The target is a diguanylate cyclase from Acidobacteriota, possibly just one domain of it, and belongs to the enzyme family that makes the bacterial messenger cyclic di-GMP. The site is a mostly helical surface of charged and hydrophobic residues, and our binder is a nanobody.

The target sequence is: MSGETGIRDLLTGLFTRDYFDEVIGRELERSRRHGISLSVLSVVIVNLEELEAGQEGRGVEVIVETAKALQRNLREADTVFRWDEDEFLALLFGTDAPSCRRKVEQLATLFRLWREGNGPVPAPVKVRLGAATHEKDIVFAAVLQAARAAARQQTRV

The starting nanobody is: EVQLVESGGGLVQAGDSLRLSCTASGRLSDNFAMAWFRQAPGKEREFVSVIIMTTLRTDYADSVRGRFSISADSAKNTVYLQMNSLKPEDTAVYYCAVALRVIWSRVRRTDFYDHWGQGTQVTVSS

Computed backbone of the complex, before any changes:
């Protein structure tokens, strides 16, 4: 019924947060039934407001380019969601904690280029990453919160 | 197949607080919504609050926003409704409900929920 709040984010083509709520139960059941690891990756554009203020259209450009980068650097089995204006979430099916750490390091290397102004726009783009792996006897809500908190961890003023 | 056990209702004075709880058991899915609805005499059952058990995403009816707070212990399949600054118009039977699948655009609807508790009476006197 709701076209705009349905399955896909209109700006990026990524899945929506509403769709995440709809499908996460099935993903968790698959993980549990098959004994397959599931990791959560949170991706935050921490200077999005500054980029938007600096040049009209720059924020949209960065959001779209971040979505593209995530899709290109994650596997077909991995699912990416537009979580909030400045945040993306990925479910990394079949990815254990060591593999998740390696993926985070790979992406951090890519986004370091963006931070230095060598990314898809002529401005520094600051992307932070956080991740957690779903382990036996841990409720998923805690895994999700840990990944998102890690992405936003920084010295606050 | 799904059982809901509510507790915490009672008689209080305007301005007081109450805390309701509801525990779900039985054949639960890996993600489900737990919600509170209420029904005053002569009125239709109305939405109060909801929480999604895996993400802890919440929503509130406008009439209770800022006064009521929903929380969950996902490990125990239990939700709590903290009701502060109670008013006589909050007097109702409060029902816990579960939907075994989650569609966010439908979580305020009574007909979305598969299972219902028996209700607990909350009475707020002036």
């Amino acid at each position: 019924m709701s076209g705009e709040t349905g399955i896909r984010d209109l700006l990026t083509g990524l899945f929506t947060r509403d769709y995440f709520d709809e499908v996460i139960g099935r993903e968790l059941e698959r993980s549990r039934r098959h004994g397959i690891s599931l990791s959560v990756l949170s991706v935050v554009i921490v200077n999005l407001e500054e980029l938007e203020a600096g040049q009209e259209g720059r924020g949209v450009e960065v959001i779209v380019e971040t979505a593209k980068a995530l899709q290109r650097n994650l596997r077909e089995a991995d699912t990416v969601f537009r979580w909030d204006e400045d945040e993306f979430l990925a479910l990394l099916f079949g990815t254990d904690a060591p593999s998740c750490r390696r993926k985070v390091e790979q992406l951090a290397t890519l986004f370091r280029l963006w931070r230095e102004g060598n990314g898809p726009v002529p401005a520094p783009v600051k992307v932070r990453l956080g991740a957690a792996t779903h382990e036996k006897d841990i409720v998923f809500a805690a895994v999700l919160q840990a990944a998102r908190a890690a992405a936003r961890q920084q010295t606050r003023v | 197949e799904v059982q809901l056990v509510e507790s915490g209702g009672g008689l209080v004075q305007a301005g007081d607080s109450l805390r309701l709880s509801c525990t779900a058991s039985g054949r639960l899915s890996d993600n489900f919504a737990m919600a509170w609805f209420r029904q005053a005499p002569g009125k239709e059952r109305e939405f109060v609050s909801v929480i999604i058990m895996t993400t802890l995403r919440t929503d509130y009816a406008d009439s209770v926003r800022g006064r009521f707070s929903i929380s969950a212990d996902s490990a125990k399949n239990t939700v709590y409704l903290q009701m502060n600054s109670l008013k006589p118009e909050d007097t109702a039977v409060y029902y816990c409900a579960v939907a075994l699948r989650v569609i966010w655009s439908r979580v305020r609807r009574t007909d979305f929920y598969d299972h219902w508790g028996q209700g607990t009476q909350v009475t707020v006197s002036s």

Numbering runs sequentially along each chain, without an antibody scheme. All structures and binding effects here are computed, not measured in a laboratory.

At the outset, the binder's CDR1 and CDR2 loops, with part of CDR3, lie along the target helix running from Arg17 to Arg32. Each variant is compared with the template, meaning the best design so far.

We begin in CDR2 with R57Q, and predicted binding is greatly reduced. The binder's Arg57 forms salt bridges with the target's Asp18 and Asp21, though it also sits near the like-charged Arg17. With glutamine, the model finds no reliable way to dock the nanobody, so this template may depend on those bridges.

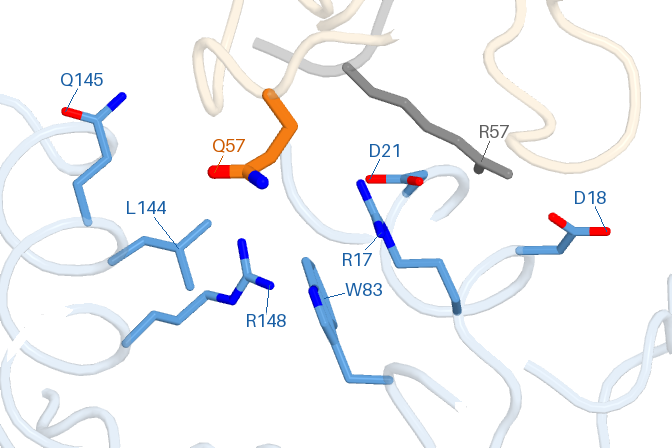
R57Q beside the target's Arg17, Asp18 and Asp21, with the old side chain in gray, the new one in orange and target residues in blue. Throughout, dashed lines are the polar contacts of just the one model drawn; the text follows the consensus of the predictions, so the two can differ.

D30W, in CDR1, ranks far worse. The binder's Asp30 rests against the target's Gly25, Leu28 and Glu29, hydrogen-bonds to the Glu29 backbone and pairs with Arg32. Tryptophan is bulky and cannot make that ion pair, and the complex can no longer be modelled with confidence.

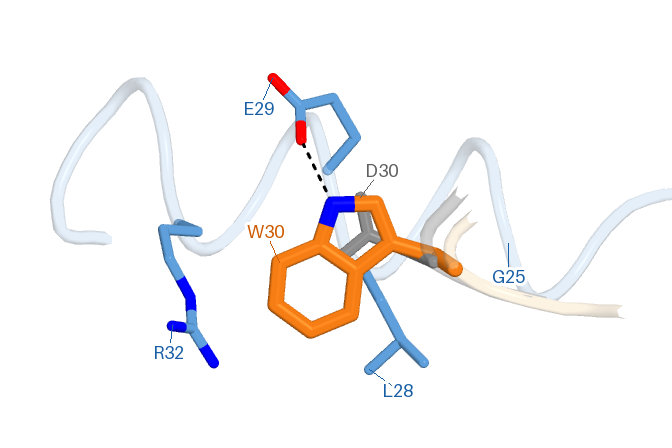
D30W with the target's Gly25, Leu28, Glu29 and Arg32.

Next door, N31H comes out far behind in the prediction. Like asparagine, histidine hydrogen-bonds to the backbone of the target's Asp21 and touches Ile24, and it also reaches Gly25. The binder's Thr54 even gains a backbone hydrogen bond with the target's Ala141. But Asp30 lets go of Gly25 and Leu28, and the binder's Thr55 loses its hydrogen bond to Asp21. The larger ring probably displaces its neighbours.

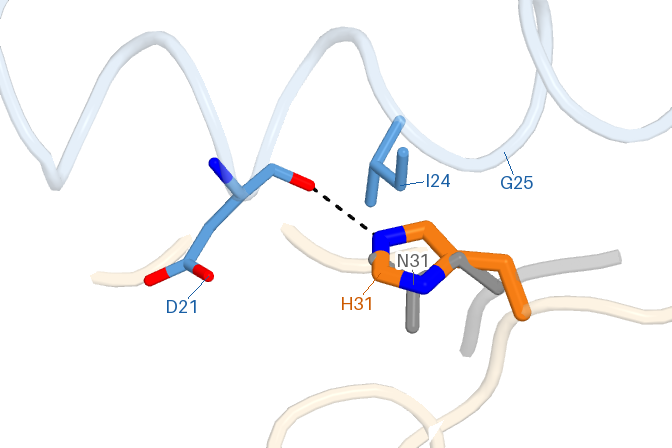
N31H with the target's Asp21, Ile24 and Gly25.

L56P, in CDR2, is predicted to impair binding. Leucine lies against the target's Ala141, whereas proline only grazes Ala141 and Arg17. The hydrogen bond from the binder's Thr55 to Asp21 disappears again, perhaps because proline constrains the backbone right beside it.

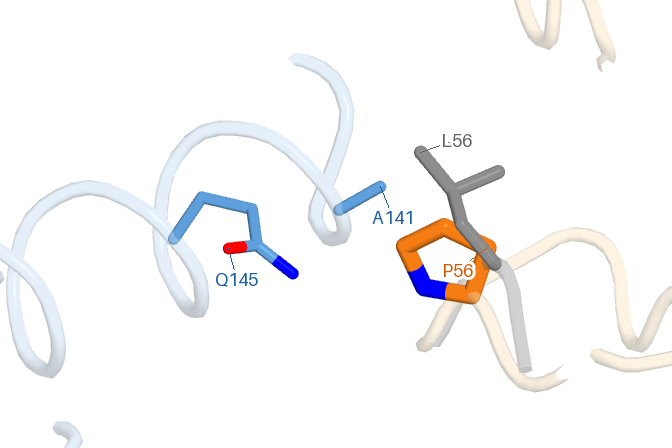
L56P with the target's Ala141 and Gln145.

D30G is inferior by the score. Without a side chain, this binder position merely brushes the target's Gly25, giving up the Arg32 salt bridge and the contacts with Leu28 and Glu29. A new backbone bond between the binder's Thr54 and the target's Ala141 does not compensate. Glycine and tryptophan both lack the negative charge, which suggests that the charge matters.

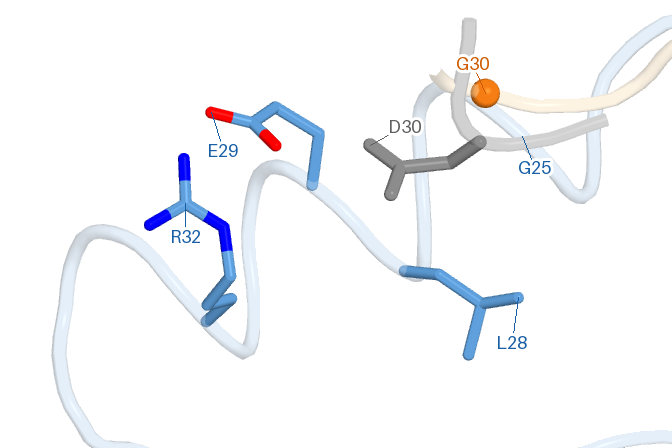
D30G with the target's Gly25, Leu28, Glu29 and Arg32.

With R57K, predicted binding is sharply reduced. Lysine still bridges to the target's Asp18 and Asp21, and the close approach to Arg17 is gone, so the contacts do not explain the drop. A positive charge at this position is evidently not enough.

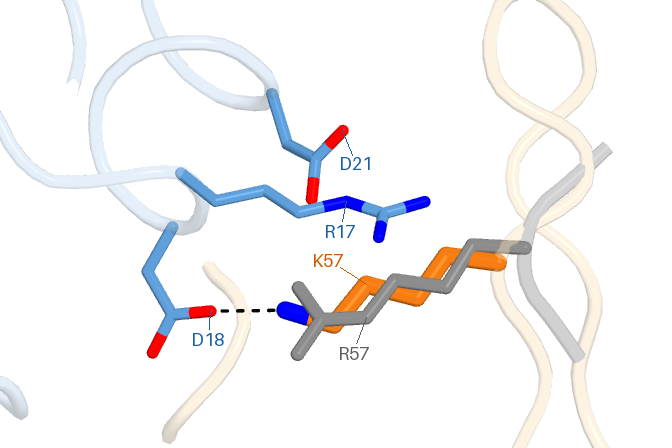
R57K with the target's Arg17, Asp18 and Asp21.

T55S, in CDR2, ranks better. Threonine hydrogen-bonds to the target's Asp21 and leans on Phe20 and Leu144. Serine keeps the hydroxyl and its bond, but lies against Trp83 instead. Shedding a methyl group may let the loop settle more comfortably. The Ser55 design becomes the template.

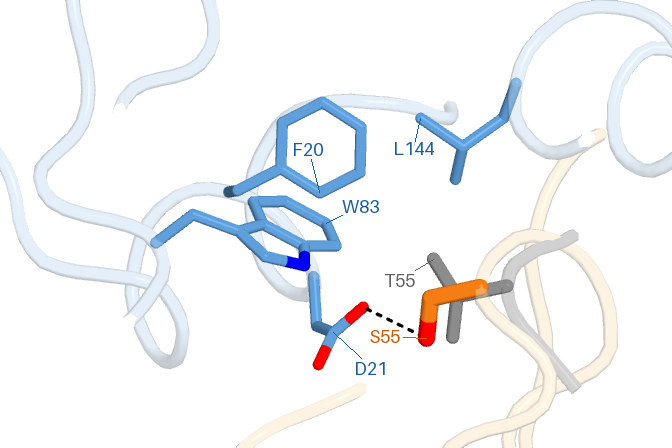
T55S with the target's Phe20, Asp21, Trp83 and Leu144.

One residue earlier, T54M comes out behind in the prediction. Threonine touches the target's Phe140, and methionine extends that contact to Ile24, Gly25 and Leu28. Meanwhile, the binder's Asp30 loses Leu28 and ends up near the like-charged Glu29. The long side chain seems to gain its contacts at the expense of CDR1.

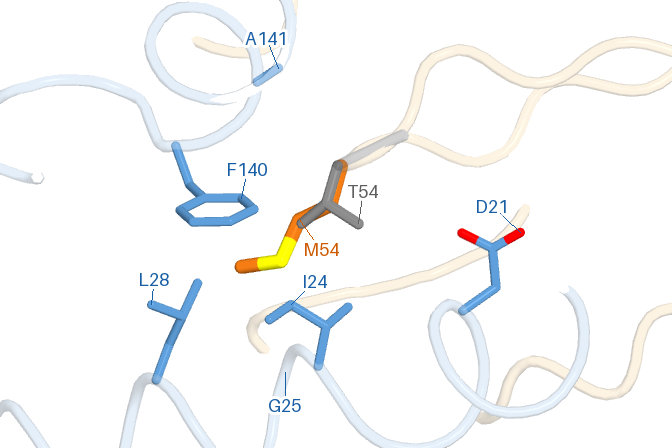
T54M with the target's Ile24, Gly25, Leu28 and Phe140.

D30W, now on the Ser55 template, is predicted to impair binding severely. This time we have a pose to inspect: tryptophan spreads over the target's Gly25, Leu28, Glu29 and Arg32. Covering Arg32 is apparently a poor substitute for aspartate's salt bridge to it.

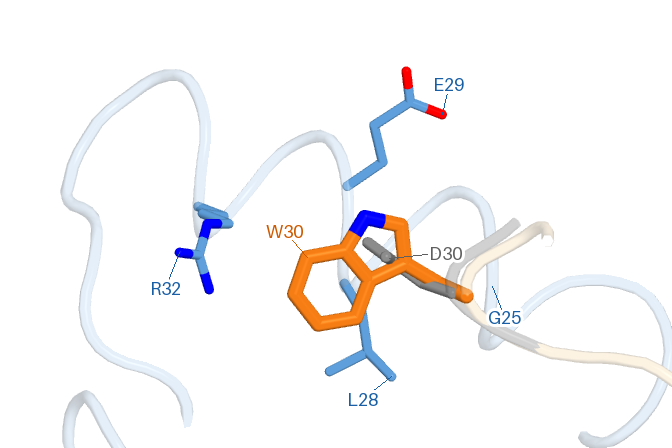
D30W on the Ser55 template, with the target's Gly25, Leu28, Glu29 and Arg32.

T54N ranks worse. Asparagine touches the target's Phe140 just as threonine does, so the contacts alone give no reason. Its polar amide may be a poor match for these hydrophobic surroundings.

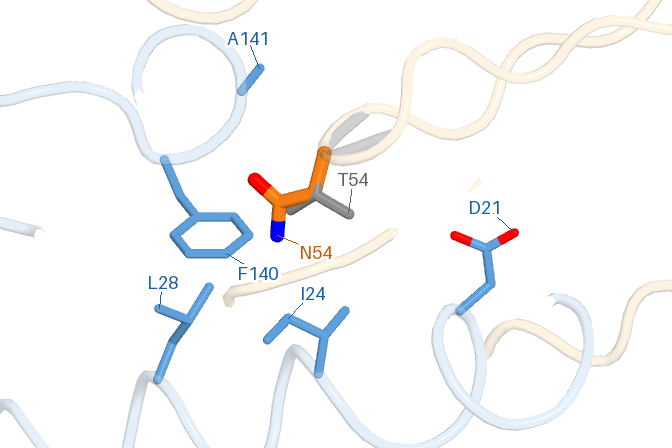
T54N with the target's Ile24, Leu28, Phe140 and Ala141.

I52N, also in CDR2, is far inferior by the score. Isoleucine sits against the target's Asp21, and asparagine turns that contact into a hydrogen bond. Elsewhere, the binder's Asn31 takes over Gly25 from Asp30, its Leu56 gains Ala141, and its Trp104 loses Asp18. Isoleucine's nonpolar bulk may be holding the loops in place, which an added hydrogen bond would not replace.

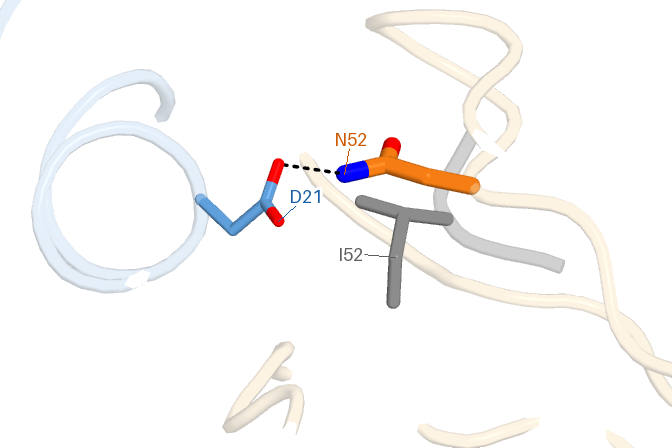
I52N with the target's Asp21.

We return to R57Q, now with Ser55 present, and predicted binding is improved. Glutamine replaces the salt bridges to the target's Asp18 and Asp21 with hydrogen bonds, and stays against Arg17 without the clash of charges. CDR3 engages further too: Val102 reaches the target's Glu22, and Trp104 touches and hydrogen-bonds to Asp21.

This same swap left no reliable pose beside Thr55, so its effect depends on its neighbour. Perhaps serine seats the loop where a neutral amide can reach both aspartates. We carry Ser55 and Gln57 forward in the template.

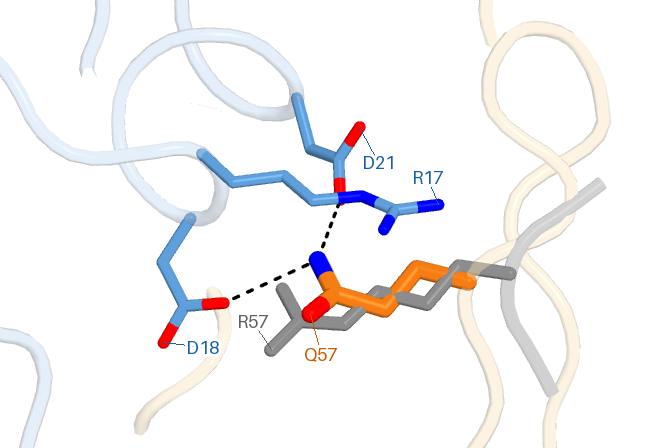
R57Q on the Ser55 template, with the target's Arg17, Asp18 and Asp21.

In CDR3, I103K comes out far behind in the prediction. Both side chains only skim the target's Glu22, so lysine gains no salt bridge. Further off, the binder's Asp30 loses Arg32 and nears Glu29, its Thr54 leaves Phe140, and its Gln57 exchanges a hydrogen bond to Asp21 for one to Arg17. Isoleucine may support the shape of the loops despite making so little contact itself.

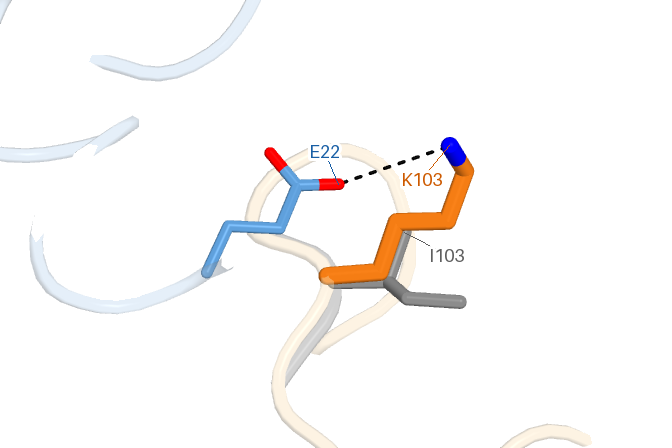
I103K with the target's Glu22.

With M53L, in CDR2, predicted binding is essentially unchanged. Methionine and leucine are both hydrophobic, and each makes only glancing contact with the target's Ala141. The template keeps Met53.

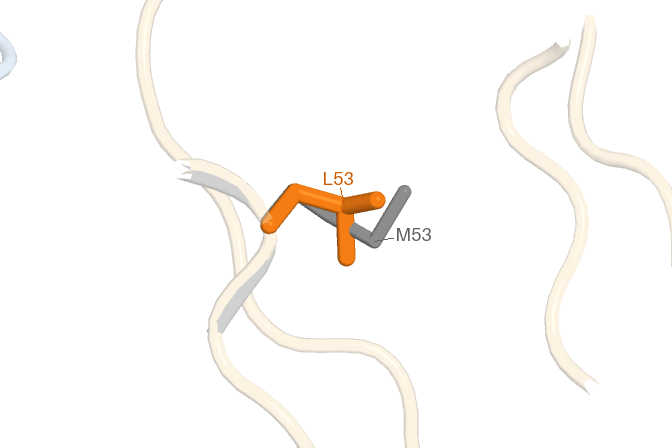
M53L, with no target residue close enough to be drawn.

T54I is superior by the score. Isoleucine keeps threonine's contact with the target's Phe140 and adds Phe20 and Ile24, although the binder's Trp104 no longer rests against Asp21. Branched like threonine but fully nonpolar, it appears to fill this hydrophobic patch without asparagine's polarity or methionine's intrusion on CDR1. Ile54 joins the template.

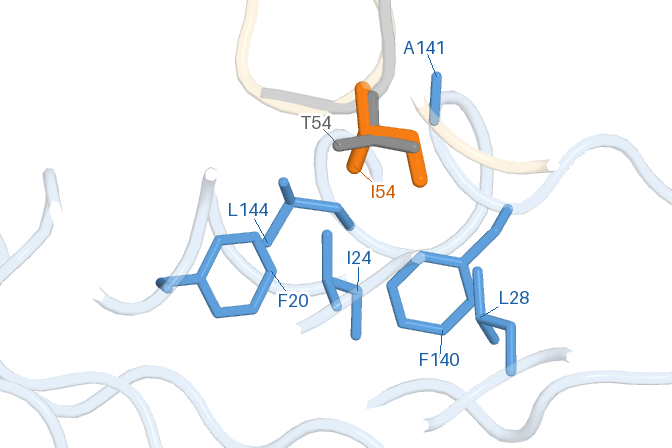
T54I with the target's Phe20, Ile24 and Phe140.

S55N ranks far worse. In the template, Ser55 hydrogen-bonds to the target's Asp21, bonds through its backbone to Arg17 and lies against Trp83. With asparagine, no trustworthy pose emerges. Since serine also outranks threonine, the likely explanation is a tight space that suits a small hydroxyl side chain.

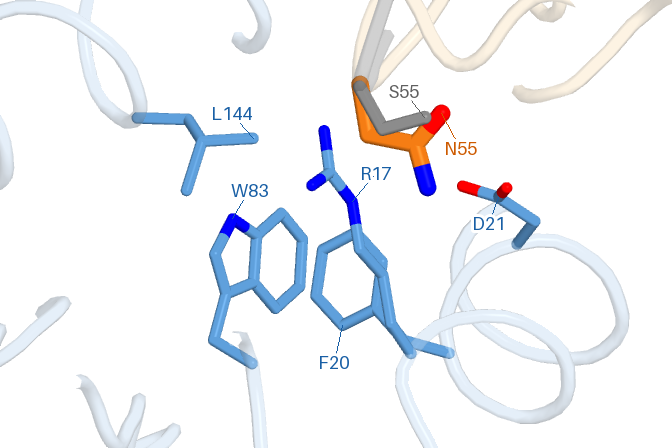
S55N laid onto the earlier design's pose, with the target's Arg17, Phe20, Asp21 and Trp83.

The best design overall is T54I+T55S+R57Q, which ranks far better than the start and has a confidently predicted interface.

Its sequence is: EVQLVESGGGLVQAGDSLRLSCTASGRLSDNFAMAWFRQAPGKEREFVSVIIMISLQTDYADSVRGRFSISADSAKNTVYLQMNSLKPEDTAVYYCAVALRVIWSRVRRTDFYDHWGQGTQVTVSS

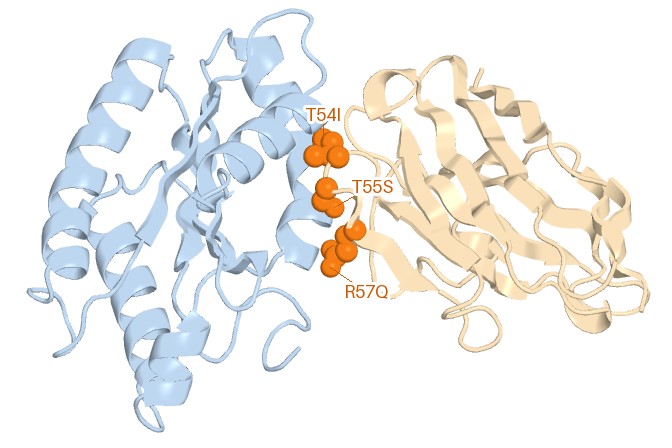
The whole final complex, with the target in pale blue, the binder in pale orange and the side chains that differ from the start as orange spheres.

So what does this target want? The predictions favor a binder built around the target's Asp21, which takes hydrogen bonds from the binder's Ser55, Gln57 and Trp104, and from Asn31 at its backbone. In CDR2, they favor nonpolar isoleucine at 52, a branched hydrophobe at 54 against the target's Phe20, Ile24 and Phe140, and a small hydroxyl at 55. Neutral glutamine is preferred at 57, between the target's Arg17 and its aspartates, but only once Ser55 is in place. In CDR1, they favor aspartate at 30 to pair with the target's Arg32, and in CDR3 the best design keeps Val102 and Trp104 against the target's acidic residues.

The predictions argue against losing the charge at binder position 30, enlarging 31 or 55, and putting an amide at 52 or 54. They also disfavor methionine at 54, proline at 56, and lysine at 57 or 103. On this surface, an extra contact tends not to pay when it unseats those the neighbouring residues already make.